# A minibinder for a Vagococcus post-transcriptional regulator

The target is a post-transcriptional regulator from Vagococcus, or possibly one domain of it.

Target sequence: MREEFNWREKLKLNRKVKQKCKSFHENGYKTVKETDLWGYLLDYRWPRLESLTINEKIKDISVVTFNEFFDYQRIKAQTKAPNLFDWENMEDLL

Starting binder, 65 residues: SMDDIRALIRAGVEEARQRGKYTEAEADQIRSELLDYVDGQEPSEEAATLAVIRPALAEILAKNN

In silico complex, binder last:
């Protein structure tokens, strides 16, 4: 479940996420979306770290590498693919 | 428009100040923070920007004290 932030924290984090996304675009990764980066941070990266303060989260955003982000997006896309391989009972019924 | 969002910010922060929740200096700071955020957004991001600003103003207006 996603962590909640107050309005000041949201502004600071949104600004940093936008800056990071822009940095990815400047390095040639022009299709990176802010919403996907938010999903990576909230649903994967930060839950797997010890509890971070707001300032630690801001610093953490700047050190995210494209490879870390992209590896998550690839795995997420594979696990969200149509249930061609997860529906074992449906294949058995056919 | 983005100018509509800026107008919303000015009106909402002034209302919060008039309710006595913030000093003039605090209201000035809050207004500056929200306007700076809007100024950092692309004009094409109006809907996403409003989605951040409206809840922020709601929190500001609901402040206890």
């Amino acid at each position: 479940m996603r962590e909640e932030f107050n309005w000041r924290e949201k502004l600071k984090l949104n600004r940093k996420v936008k800056q990071k996304c822009k940095s990815f675009h400047e390095n040639g990764y022009k299709t990176v979306k802010e919403t996907d980066l938010w999903g990576y941070l909230l649903d994967y990266r930060w839950p797997r770290l010890e509890s971070l303060t707001i300032n630690e989260k801001i610093k953490d955003i700047s050190v995210v590498t494209f490879n870390e982000f992209f590896d998550y997006q690839r795995i997420k896309a594979q696990t969200k693919a149509p249930n061609l391989f997860d529906w074992e009972n449906m294949e058995d019924l056919l | 428009s983005m100018d509509d969002i800026r107008a919303l910010i000015r009106a909402g922060v002034e209302e919060a100040r008039q309710r006595g929740k913030y000093t003039e200096a605090e209201a000035d700071q809050i207004r500056s923070e929200l306007l700076d955020y809007v100024d950092g957004q692309e004009p094409s991001e109006e809907a996403a920007t409003l989605a951040v600003i409206r809840p922020a103003l709601a929190e500001i207006l609901a402040k206890n004290n």

The site is largely helical. On the target, W7 and L11 offer hydrophobic surface, N6, N14 and Q19 are polar, and basic R8, K10, R15, K18 and K22 outnumber acidic E34. The binder faces it with helices 2 and 3 and their connecting loop.

All structures and binding effects here are computed, and none has been tested experimentally. Each variant is compared with the baseline, the best design so far. Mutations always refer to the binder.

## 1. E33N, D36E and I60P

Binder E33 and I60 pack against target W7, E33 also forms a salt bridge with target R8, and D36 grazes target R15. This variant is predicted to bind far more weakly than the starting design, with no reliable pose. Asparagine forfeits the charge pairing, and proline may disrupt helix 3.

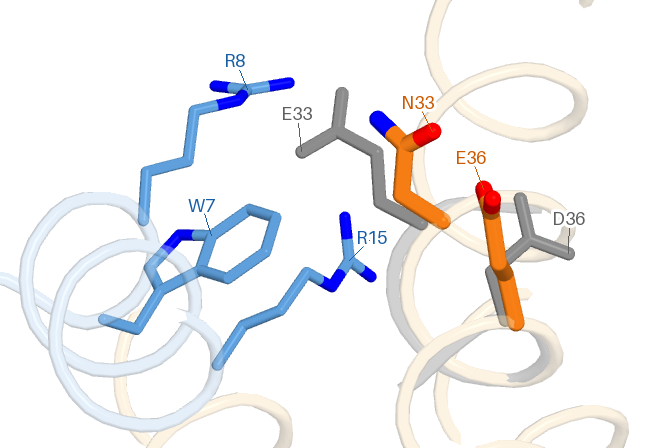
E33N and D36E overlaid on the baseline pose near target W7, R8 and R15, with old side chains gray, new ones orange and target residues blue. Dashes in these pictures mark polar contacts in a single prediction; the text goes by what most predictions agree on, which may be fewer bonds.

## 2. I30S, Y37Q and E59Y

Binder I30 lies against target W7, and Y37 against target L11 and N14. Binder E59 packs on W7, hydrogen-bonds to its backbone and pairs with target K10. After these mutations, predicted affinity is much lower and the binder's placement is uncertain. Hydrophobic cover and a charge pair disappear together, and either could matter.

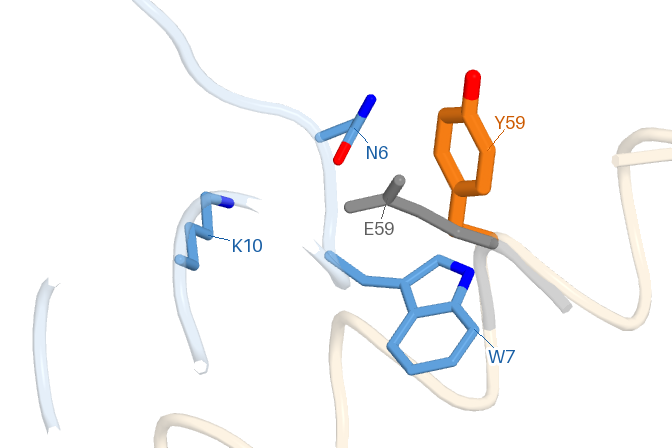
E59Y overlaid on the baseline pose near target N6, W7 and K10.

## 3. Q41H, A56Q and E59T

Binder Q41 brushes target K18, while A56 and E59 adjoin target W7. The changes badly hurt modeled binding, leaving no convincing complex. Glutamine may crowd the indole ring, and threonine cannot reproduce glutamate's reach or charge.

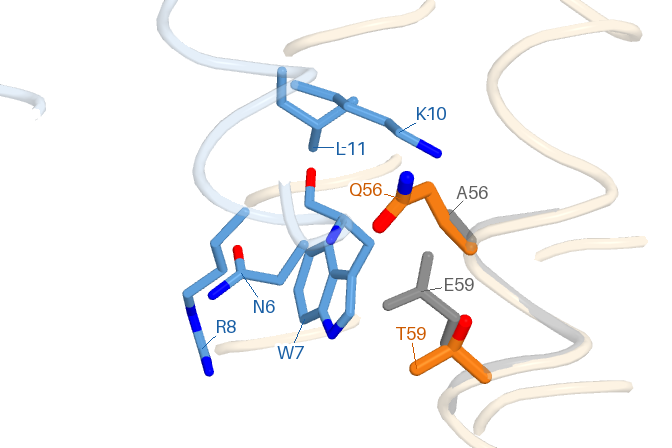
A56Q and E59T overlaid on the baseline pose near target W7, K10 and L11.

## 4. E45D, V52S and E59P

Binder E45 pairs with target K18 but sits near the like-charged target E34. Binder V52 lightly touches target L11 and N14, and E59 engages W7 and K10. The calculations predict greatly weakened binding and no settled pose. Proline is a plausible cause, since it removes the carboxylate and strains helix 3, but its effect is not isolated.

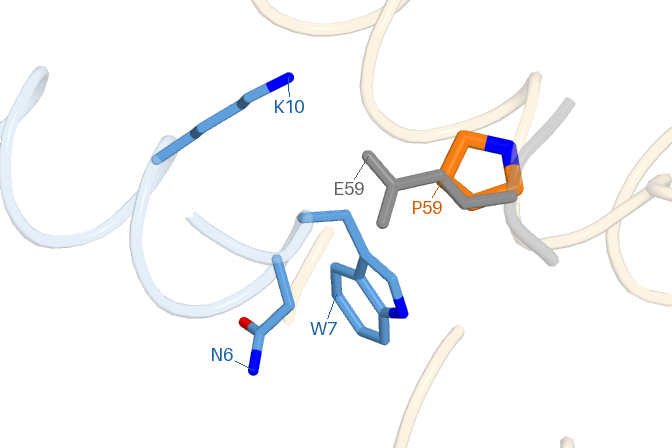
E59P with target N6, W7 and K10.

## 5. I30V, Y37R and E45W

Binder I30, Y37 and E45 contact target W7, L11 and K18, respectively. The variant is expected to be a much weaker binder, and it docks without confidence. Replacing an aromatic ring with arginine while removing an acid probably suits this basic surface poorly.

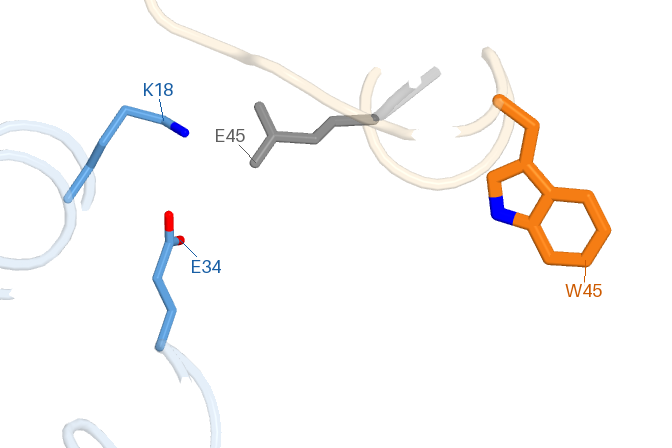
E45W overlaid on the baseline pose near target K18 and E34.

## 6. D36N, E45I and E59D

Binder D36 skims target R15, while E45 and E59 pair with target K18 and K10. Computed affinity falls sharply, and no dependable pose emerges. The binder loses negative charge, and the shorter D59 may not reach the backbone of target W7.

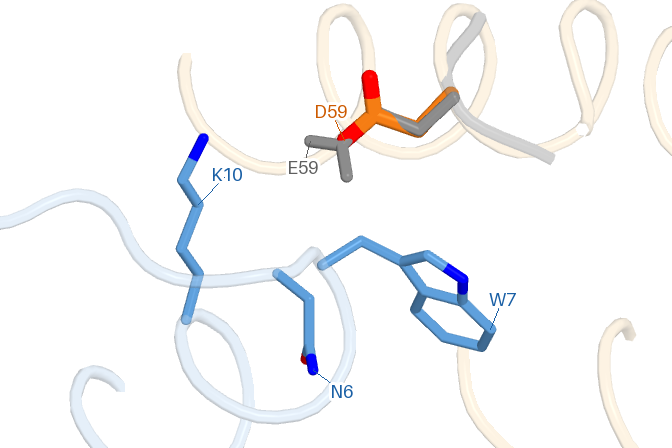
E59D with target N6, W7 and K10.

## 7. Y37K, E45Q and I60V

Binder Y37 covers target L11, E45 pairs with target K18, and I60 borders target W7. These substitutions severely hurt predicted binding and leave the arrangement unresolved. Lysine may be repelled by target R15, while valine offers W7 less surface.

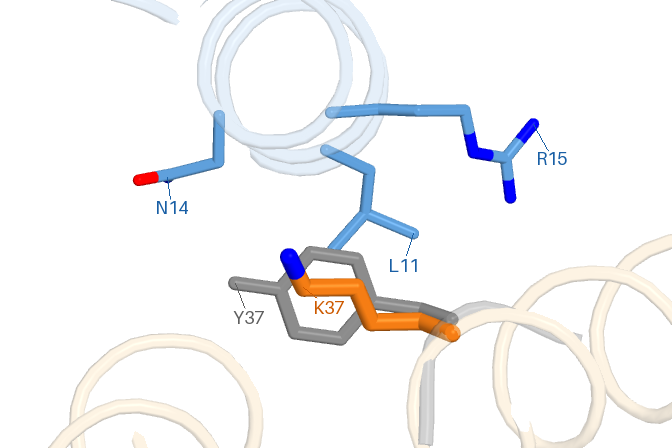
Y37K overlaid on the baseline pose near target L11, N14 and R15.

## 8. Y37F, E45R and A56P

Binder Y37 rests on target L11 and N14, E45 on K18, and A56 on W7. The modeling points to much weaker binding, without a trustworthy pose. A charge reversal and a helical proline accompany Y37F, so the value of the tyrosine hydroxyl cannot be judged.

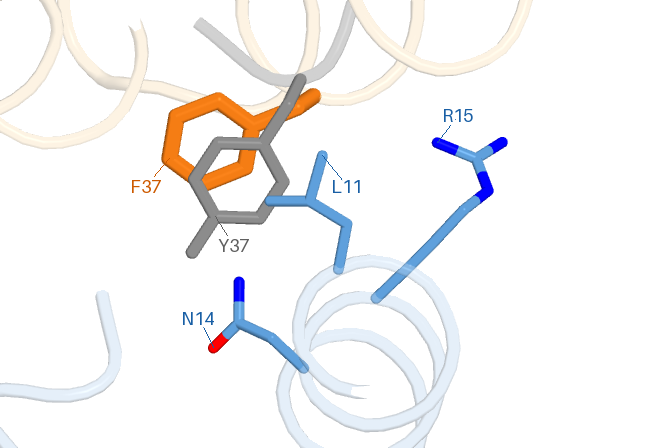
Y37F with target L11, N14 and R15.

## 9. Q29S, E45W and E59L

Binder Q29 has only a glancing contact with target R8, whereas E45 and E59 form salt bridges to target lysines. This variant is a far weaker predicted binder, with no well-defined position. Hydrophobic replacements probably cannot make up for the polar contacts they remove.

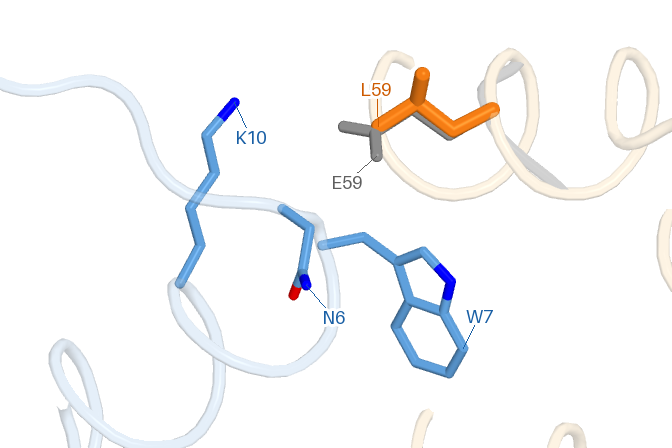
E59L overlaid on the baseline pose near target N6, W7 and K10.

## 10. E33G, Y37N and E45R

Binder E33 contacts target W7 and R8, Y37 contacts L11 and N14, and E45 pairs with K18. Afterward, expected affinity is far lower and the pose is indeterminate. Glycine and asparagine strip packing surface from helix 2, and the added arginine may repel the target's lysines.

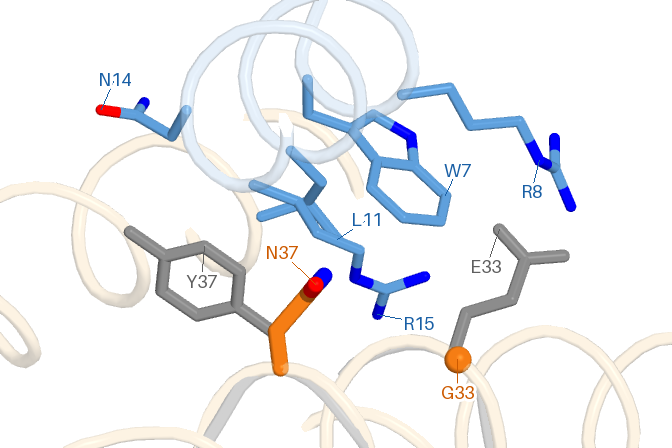
Y37N and E33G overlaid on the baseline pose near target W7, R8, L11 and N14.

## 11. E33D and A56V

Binder E33 and A56 both flank target W7, with E33 also reaching R8. The pair greatly hurts computed binding, and no credible complex forms. Although both changes are modest, aspartate may fall short of R8 and branched valine may crowd W7.

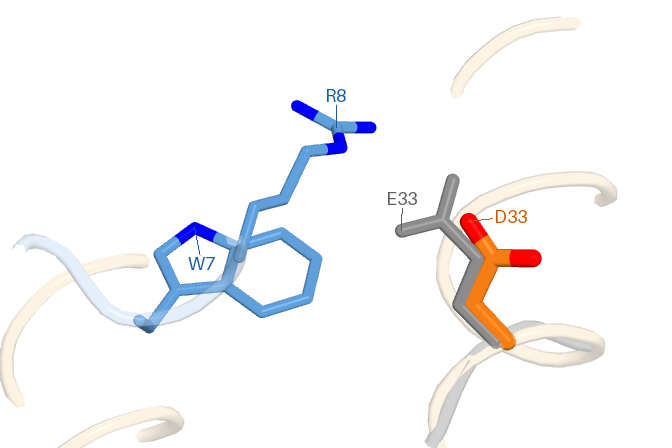
E33D overlaid on the baseline pose near target W7 and R8.

## 12. Q41R, E45Q and I60M

Binder Q41 and E45 lie beside target K18, and I60 beside target W7. The models predict a large weakening, with no secure placement. The loop becomes more positive next to a lysine, a likely penalty, though methionine may also fit W7 differently.

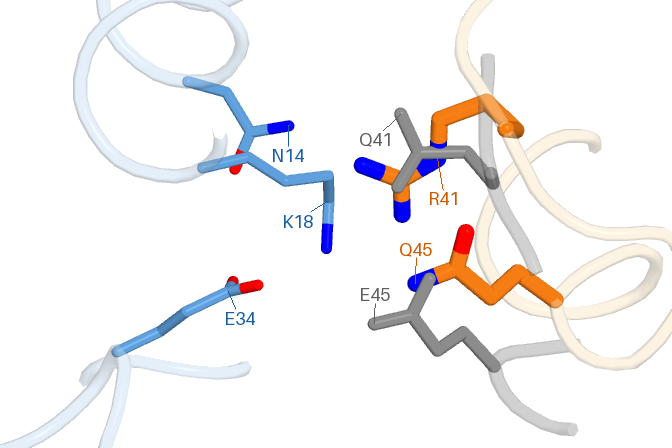
Q41R and E45Q with target N14, K18 and E34.

## 13. E33R and Q41L

Binder E33 pairs with target R8, and Q41 just reaches target K18. The variant is predicted to bind much less well and has no reliable orientation. Arginine facing arginine would turn attraction into repulsion, and leucine offers K18 no polar partner.

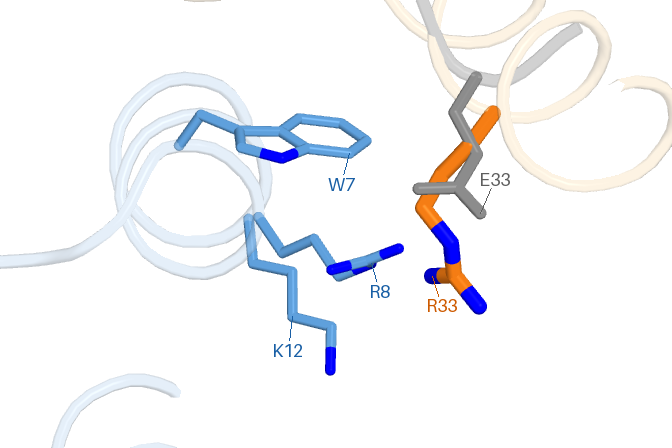
E33R with target W7, R8 and K12.

## 14. E33R, G40K and A56G

Binder E33 meets target W7 and R8, A56 meets W7, and G40 has no persistent contact. Modeled affinity drops steeply, and the pose is uncertain. The charge reversal may again contribute, along with extra positive charge in the loop and loss of alanine's methyl group.

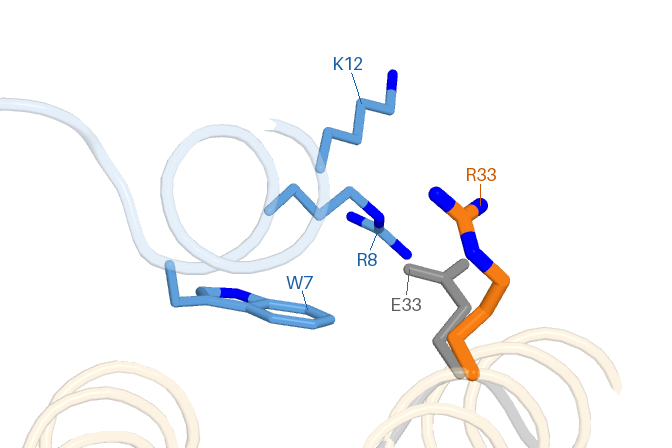
E33R overlaid on the baseline pose near target W7, R8 and K12.

## 15. Q41D and A48Q

Binder Q41 grazes target K18, and A48 in helix 3 makes no lasting contact. The changes help predicted binding, and this variant becomes the baseline.

Binder D41 forms salt bridges with target R15 and K18, while Q48 lightly touches K18. Binder Y37 and G40 gain backbone hydrogen bonds to R15, and E45 pairs with target K22. The acid probably anchors the loop on this basic patch, although neither mutation is tried alone.

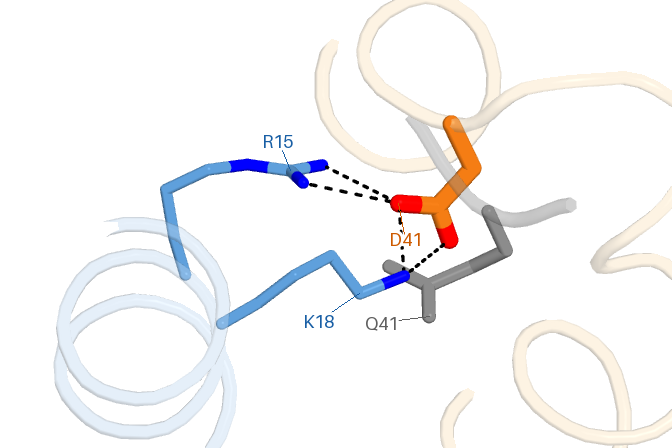
Q41D with target R15 and K18.

## 16. E42Q, V52L and P55E

Binder V52 only skims target L11 and N14, and neither E42 nor P55 has a steady partner. The calculations predict stronger binding, so these mutations are also carried forward.

Binder L52 now packs against L11 and N14, E55 forms a salt bridge with target K10, and Q42 remains unengaged. Binder Q48 gains hydrogen bonds to N14 and K18, while E45 loses K22 and approaches target E34. Leucine's reach and the new charge pair plausibly contribute, and removing proline may steady helix 3.

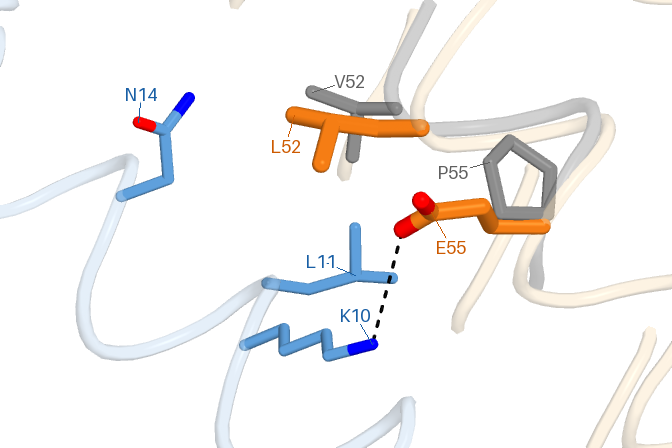
V52L and P55E with target K10, L11 and N14.

## 17. Q29M, E59R and N65Q

Binder Q29 now has no stable contact, E59 engages target W7 and K10, and N65 brushes target N6. This variant is a much weaker predicted binder, and the baseline stands.

Binder R59 loses the glutamate's hold on W7 and places positive charge near K10, the likeliest cause. Binder M29 merely grazes target R8, Q65 grazes N6 and W7, and Q48 loses its hydrogen bond to N14.

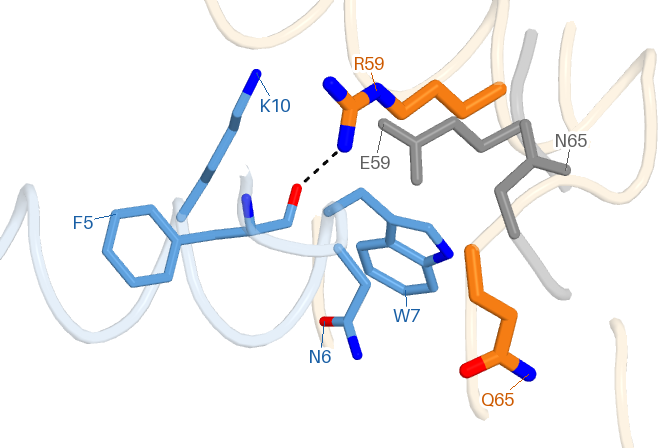
E59R and N65Q with target N6, W7 and K10.

## 18. Y37L, G40A and D41T

In the baseline, binder Y37 packs on target L11 and R15, hydrogen-bonds to N14 and K18, and has a backbone hydrogen bond to R15. Binder G40 skims R15, and D41 pairs with R15 and K18. After these mutations, computed affinity is lower, and they are not kept.

The pose shifts. Binder L37 retains only L11, while A40 and T41 lose steady contact. Binder L52 leaves L11, and E59 gains packing on target N6. Losing the polar network around R15 probably lets the binder slip.

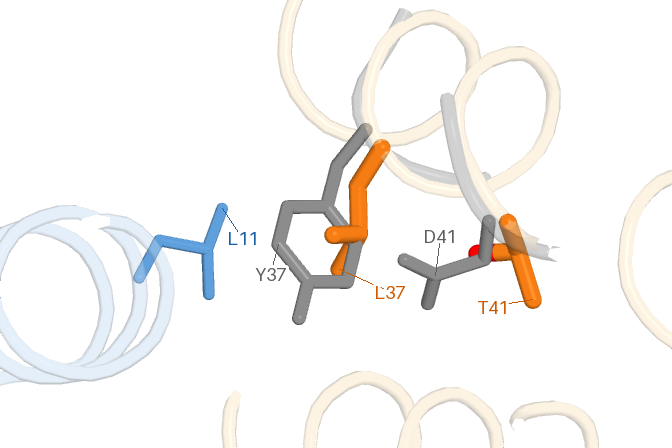
Y37L and D41T near target L11, with the old binder overlaid on the new pose.

## 19. D28Q, L34M and E45D

Binder D28 has no regular contact, L34 packs on target W7, and E45 pairs with target K18 near target E34. The changes help modeled binding and are retained.

Binder Q28 stays unengaged, M34 still packs on W7, and D45 only brushes K18. Binder P43 gains packing on target K22, but the D41–K18 and E59–K10 salt bridges disappear. Methionine may fit the indole better, and aspartate may ease repulsion from E34, but the contacts do not clearly explain the gain.

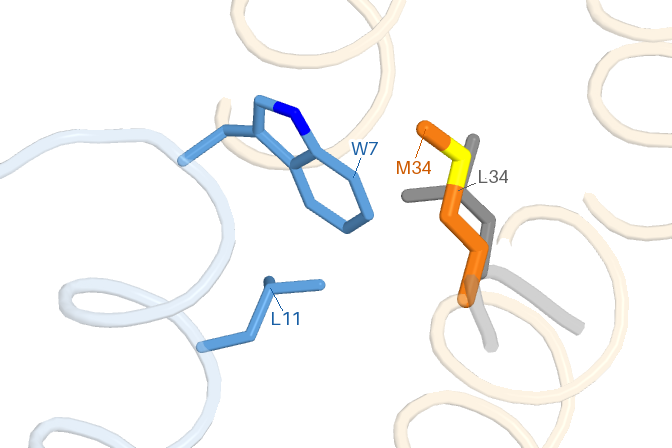
L34M with target W7 and L11.

## The resulting design

Variant 19 is the best overall, with a confidently modeled interface and far better predicted binding than the start. It carries D28Q, L34M, Q41D, E42Q, E45D, A48Q, V52L and P55E.

Final sequence: SMDDIRALIRAGVEEARQRGKYTEAEAQQIRSEMLDYVDGDQPSDEAQTLALIREALAEILAKNN

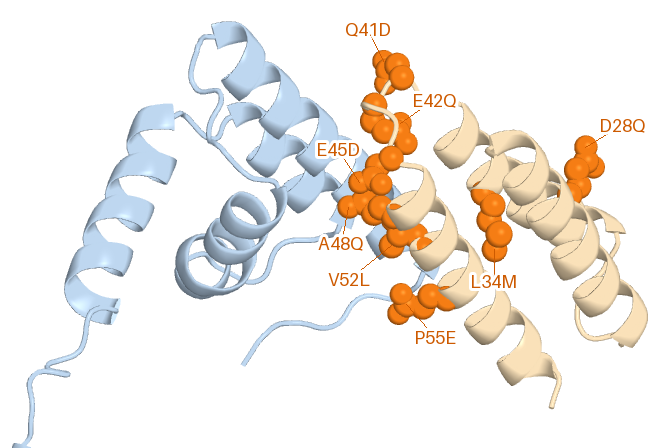
The whole final complex, with the target pale blue, the binder pale orange and side chains that differ from the start as orange spheres.

## What the target wants

The predictions favor enclosing target W7 with hydrophobic binder residues I30, M34 and I60, a small A56, and the long side chains of E33 and E59. The latter also hydrogen-bonds to the W7 backbone. Around target L11 and N14, they favor leucine at binder position 52 and tyrosine at 37, which combines packing with hydrogen bonding.

The basic residues are best matched by acids: binder E33 for target R8, E55 for K10, and D41 for R15, with D41 also hydrogen-bonding to Q19. Binder Q48 supplies hydrogen bonds to target N14, K18 and E34, while Q42 and P43 pack along the stretch from R15 to K22.

The models disfavor positive charge at binder positions 33, 37, 41, 45 and 59, prolines at 56, 59 and 60, and shortened side chains around target W7. Because every variant combines mutations, these preferences remain inferences rather than isolated effects.